# Mutating an antibody Fv against Rhizobium meliloti R00369

The target was the uncharacterized protein R00369 from Rhizobium meliloti, or possibly one domain of it.

Target sequence: MLYAVLCYNDESVTSAWSKEEDERVMRDLSAVQRKYVEAGKLGPVARLVPTTAAATLRHSAGETIVMDGPFAETKEQLLGFYLIDCASLDEALDFARDLSNANPSTGSYEVRPLALYKPGELPS

Starting Fv, numbered sequentially along each chain: VH: QVQLQQSGPRLVRPSQTLSLTCAISGDSIDAFFYTWNWIRQSPSRGLEWLGYTQLFSKVSNDYAVSVKSRITVNPDTSRNQFTLQLNSVTPEDTALYYCARLGYRTAFDYWGQGTLVTVSS VL: QSALTQPASVSGSPGQSITISCTGTSSDVGLIGVVSWYQQHPDKAPKVLLYYANKRASGVSSRFSGSKSGNTASLTISGLQAEDQADYHCSSLLRPYVWVFGGGTKLTVL

All structures and binding outcomes here were computed, not measured.

## 1. VL P96S and Y97N

The VL mutations P96S and Y97N were predicted to be neutral, leaving the starting Fv as the baseline. Neither CDR-L3 position made lasting contact with the target before or after, which probably explained the tolerance.

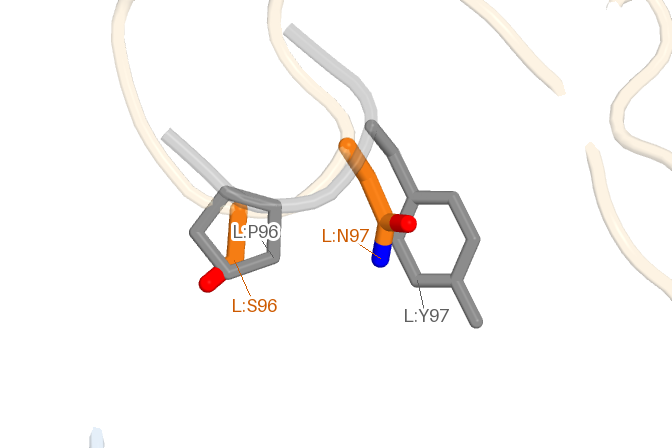
VL P96S and Y97N, with old side chains gray and new ones orange; target residues, blue in other close-ups, are too distant to appear. Each close-up shows one of several predicted models, with close polar atoms joined by dashes; some don't hold up in repeat predictions, and the text doesn't count them.

## 2. VH A31I and VL V34L

Pairing VH A31I with VL V34L greatly increased predicted affinity, and both were kept. In CDR-H1, the alanine had only grazed target S30 and R34, whereas isoleucine lay against M26, R27 and S30 on one face of a target helix. VH D27 also gained a salt bridge to target R27. VL L34 simply retained the valine's contact with target V49, so the new helix packing was the likelier cause, although neither mutation was tested alone.

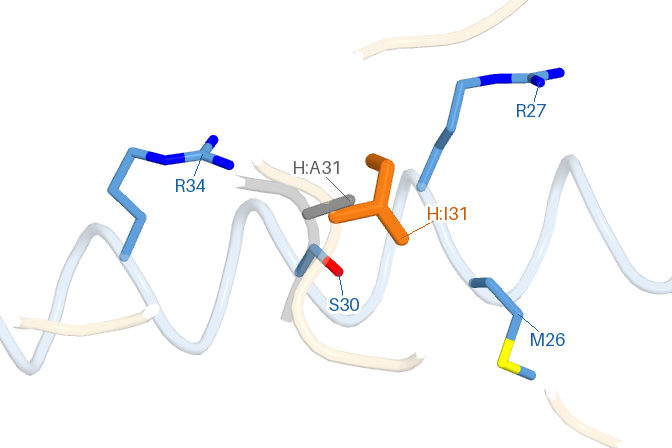
VH A31I beside target M26, R27, S30 and R34.

## 3. VL G33A

VL G33A ranked level with the baseline and was not retained. The added methyl group reached target A53, where glycine had lacked a stable contact, but so small a patch apparently counted for little.

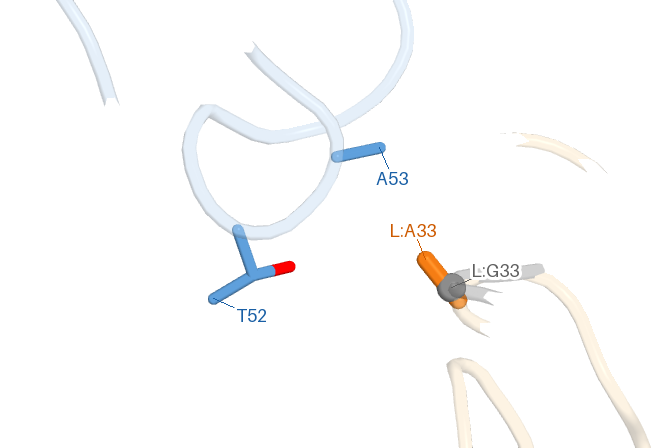
VL G33A with target T52 and A53.

## 4. VH Y104Q

VH Y104Q left predicted affinity essentially unchanged, and the baseline stood. The tyrosine had rested against target M26 and R47, with a backbone hydrogen bond to the latter. Glutamine kept the M26 contact and hydrogen-bonded to target D22 and R47, suggesting that polar bonds could compensate for the ring.

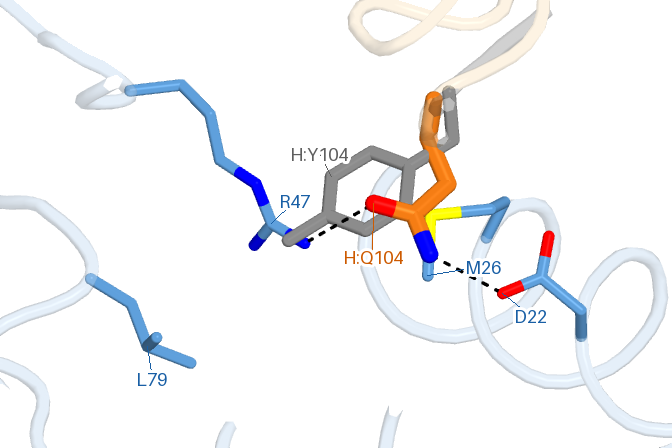
VH Y104Q among target D22, M26, R47 and L79.

## 5. VH F56H and VL R95S

The variant carrying VH F56H and VL R95S underperformed in silico and was dropped. Histidine exchanged the phenylalanine's packing against target V37 and L42 for a hydrogen bond to target Q33. Because VL R95 had only brushed target S124, the lost hydrophobic contact seemed the more plausible cost.

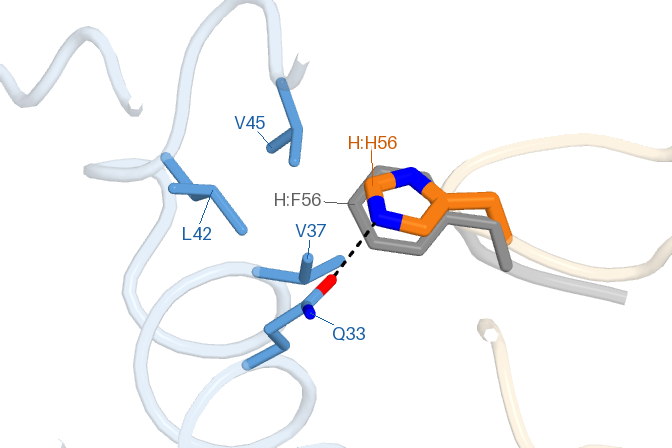
VH F56H near target Q33, V37, L42 and V45.

## 6. VH D27Y, D30Q, F33W and Y104E

Together, VH D27Y, D30Q, F33W and Y104E were predicted to be strongly deleterious and were discarded. The first two removed salt bridges to target R27 and R34. VH E104 paired with target R47 but approached the like-charged D22. The bulkier VH W33 touched target R47 in place of L29, and VH I31 lost much of its helix packing. Any of these changes could have contributed.

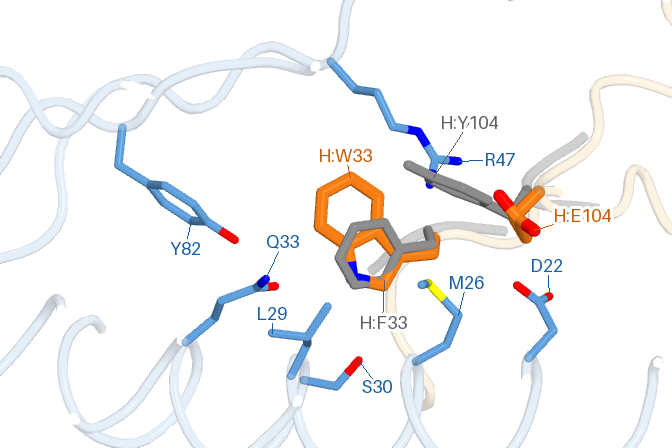
VH F33W and Y104E with target D22, M26, L29, Q33 and R47.

## 7. VH F33G and R105H

With VH F33G and R105H, the ranking scarcely moved, and neither was adopted. Glycine gave up packing against target M26, L29 and Q33, while histidine replaced the arginine's salt bridge to target D22 with a hydrogen bond. The contacts did not clearly explain why these losses were tolerated.

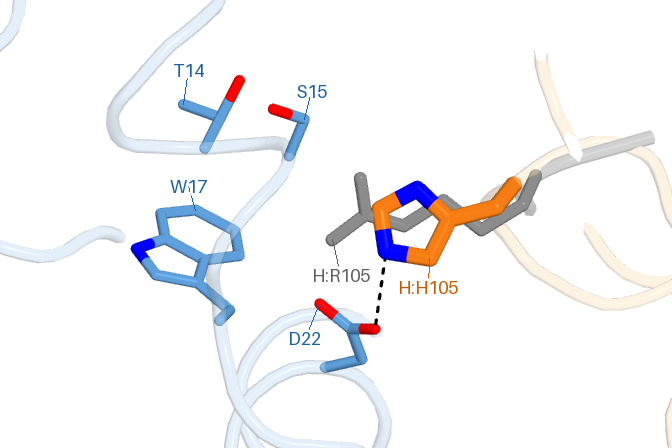
VH R105H beside target T14, S15, W17 and D22.

## 8. VH D27E and Y34W

VH D27E with Y34W gave a comparable predicted binder, so the baseline remained. Glutamate preserved the salt bridge to target R27. The larger ring at VH position 34 shifted from target M26 to E23 and R27, while VH I31 lost contact with M26 and R27. Gains and losses may have cancelled.

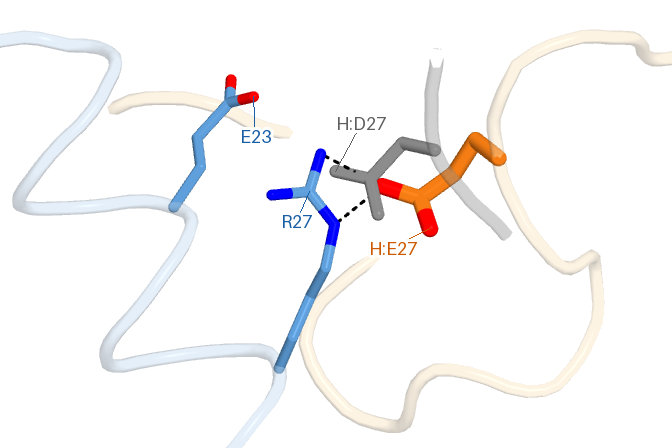
VH D27E with target E23 and R27.

## 9. VH F32S

The single mutation VH F32S ranked slightly better and entered the baseline. Serine surrendered the ring's packing against target Q33 and V45, but kept the backbone hydrogen bond to target S30 and added hydrogen bonds to S30 and Q33. A small hydroxyl side chain appeared to suit these polar helix residues.

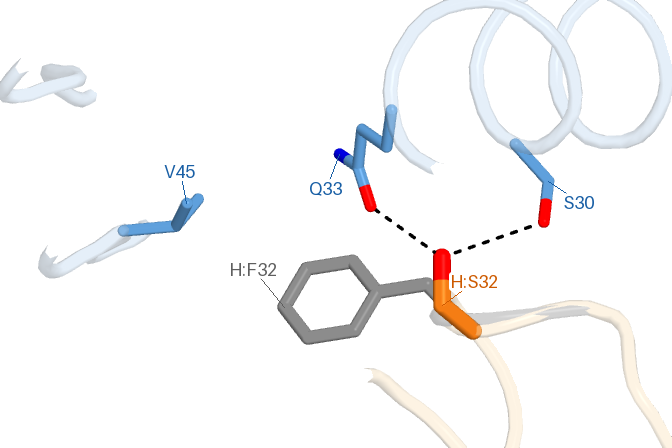
VH F32S near target S30, Q33 and V45.

## 10. VH I31D, S32Y, F33V and Y110D

Combining VH I31D, S32Y, F33V and Y110D decreased predicted affinity, and none was kept. VH D31 made a backbone hydrogen bond to target S30 but lacked isoleucine's packing. VH Y32 traded hydrogen bonds for packing, and VH V33 no longer reached target L29 or Q33. VH D110 formed a salt bridge with target K19 but lay near the acidic E23. Poorer helix coverage and charge repulsion were both possible causes.

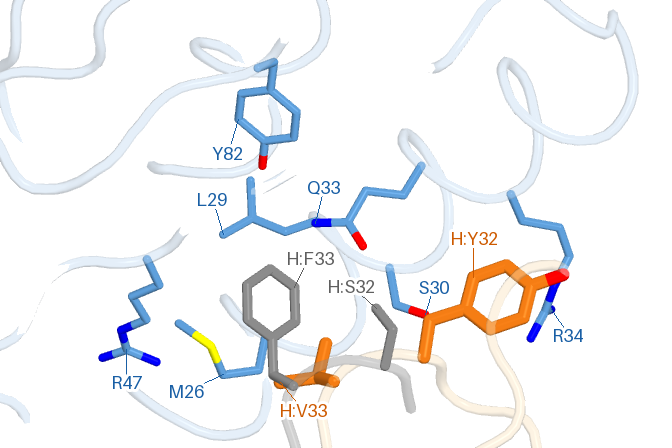
VH F33V and S32Y with target M26, L29, S30, Q33 and R34.

## 11. VH S32F, T35S, T106D and VL G33A

VH S32F, T35S and T106D with VL G33A narrowly outperformed the baseline in silico and replaced it. VH D106 formed a salt bridge with target R47, which threonine had only skimmed. The restored VH F32 leaned on target Q33 and R34, VL A33 met target A53, and VH S35 had no lasting target partner. Earlier single mutations had shown no advantage for VH F32 or VL A33, making the salt bridge a plausible but unproven explanation.

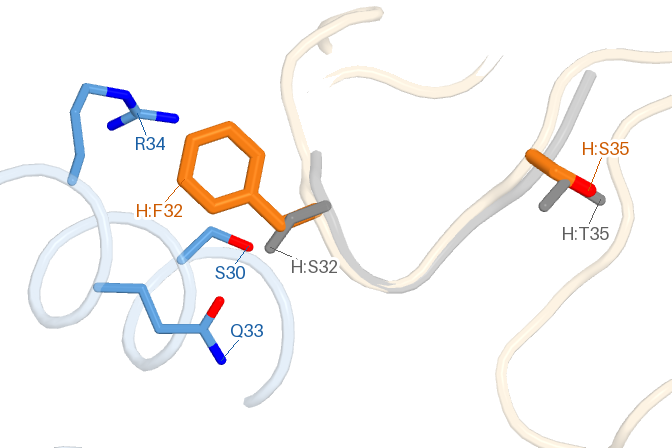
VH S32F and T35S with target S30, Q33 and R34.

## 12. VH I31Q, F56V, R105H and VL A33F

The variant with VH I31Q, F56V and R105H plus VL A33F was a far poorer predicted binder and was set aside. Glutamine replaced the helix packing with a hydrogen bond to target S30, and valine fell short of target V37, L42 and V45. Histidine lost the salt bridge to target D22, while VL F33 still touched target A53. Since VH R105H had appeared in a neutral variant, the hydrophobic losses were the stronger suspects.

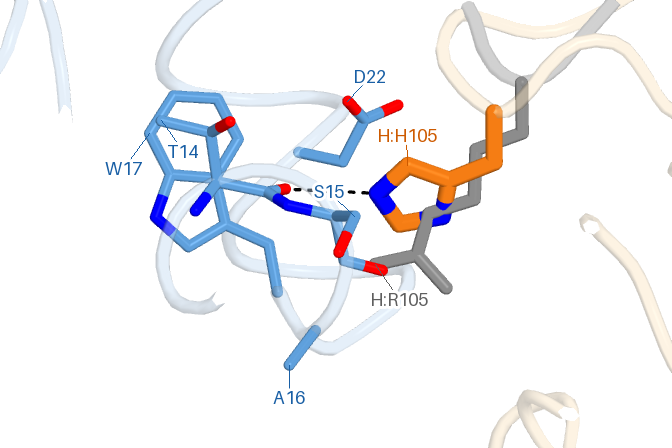
VH R105H alongside target T14, S15, A16, W17 and D22.

## 13. VL K55I

VL K55I was predicted to be neutral and was not carried forward. Neither lysine nor isoleucine engaged the target steadily from this CDR-L2 position.

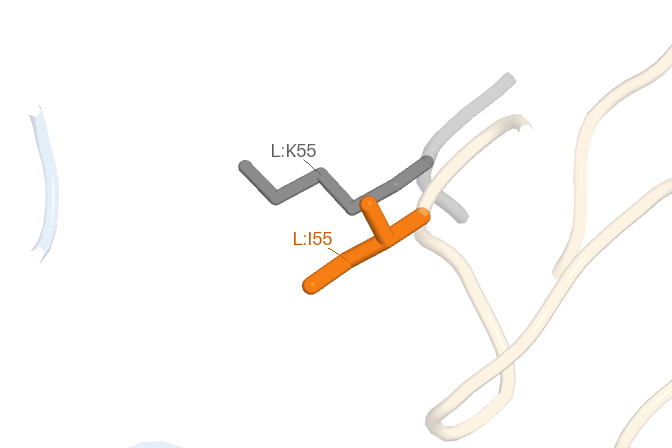
VL K55I, with no target residue near enough to show.

## 14. VH Q54Y, S60E and VL K55I, Y97L

VH Q54Y and S60E, combined with VL K55I and Y97L, ranked slightly better and were retained. None of these positions held a persistent target contact before or after. VH Y104 shifted its packing from target D22 to R47, but the contacts offered no direct explanation for the gain.

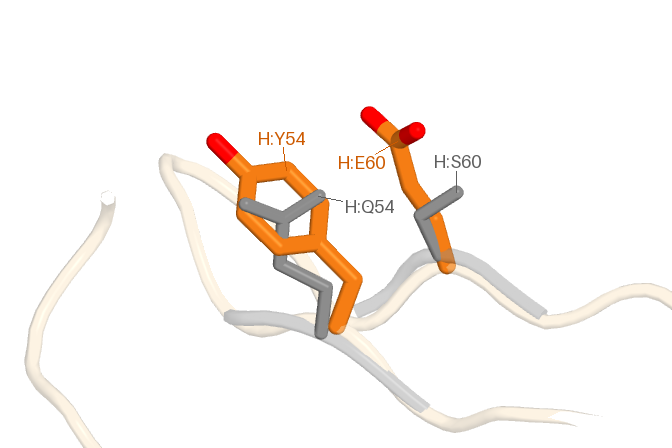
VH S60E and Q54Y, with no target residue within drawing range.

## What the predictions favored

Variant 14 was the best overall, ranking far above the start with a confidently modelled interface. It carried VH A31I, T35S, Q54Y, S60E and T106D, and VL G33A, V34L, K55I and Y97L.

Final sequence: VH: QVQLQQSGPRLVRPSQTLSLTCAISGDSIDIFFYSWNWIRQSPSRGLEWLGYTYLFSKVENDYAVSVKSRITVNPDTSRNQFTLQLNSVTPEDTALYYCARLGYRDAFDYWGQGTLVTVSS VL: QSALTQPASVSGSPGQSITISCTGTSSDVGLIALVSWYQQHPDKAPKVLLYYANIRASGVSSRFSGSKSGNTASLTISGLQAEDQADYHCSSLLRPLVWVFGGGTKLTVL

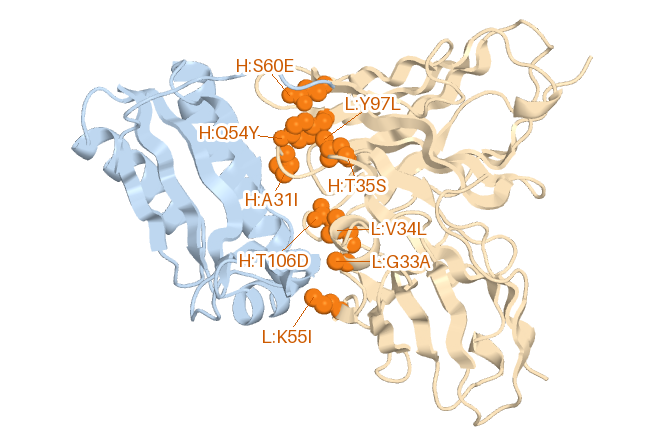
The final complex, with the target pale blue, the binder pale orange and side chains differing from the start as orange spheres.

The predictions favored hydrophobic side chains large enough to reach two surfaces: VH I31 on target M26, R27 and S30, and VH F56 on target V37, L42 and V45. Around them, the best design placed complementary charges. Acidic VH residues 27, 30, 106 and 109 faced target R27, R34, R47 and K19, respectively, and VH R101 and R105 faced target E23 and D22. VL A33, L34 and Y52 added packing against target A53, V49 and P50.

Aromatic rings were not needed everywhere, as VH positions 32, 33 and 104 tolerated serine, glycine and glutamine, respectively. The predictions disfavored variants that made VH position 31 polar, shrank VH F56, removed both CDR-H1 acids, or introduced acids at VH 104 or 110, beside target D22 or E23. Each of those changes came with other mutations, so its individual cost remained an inference.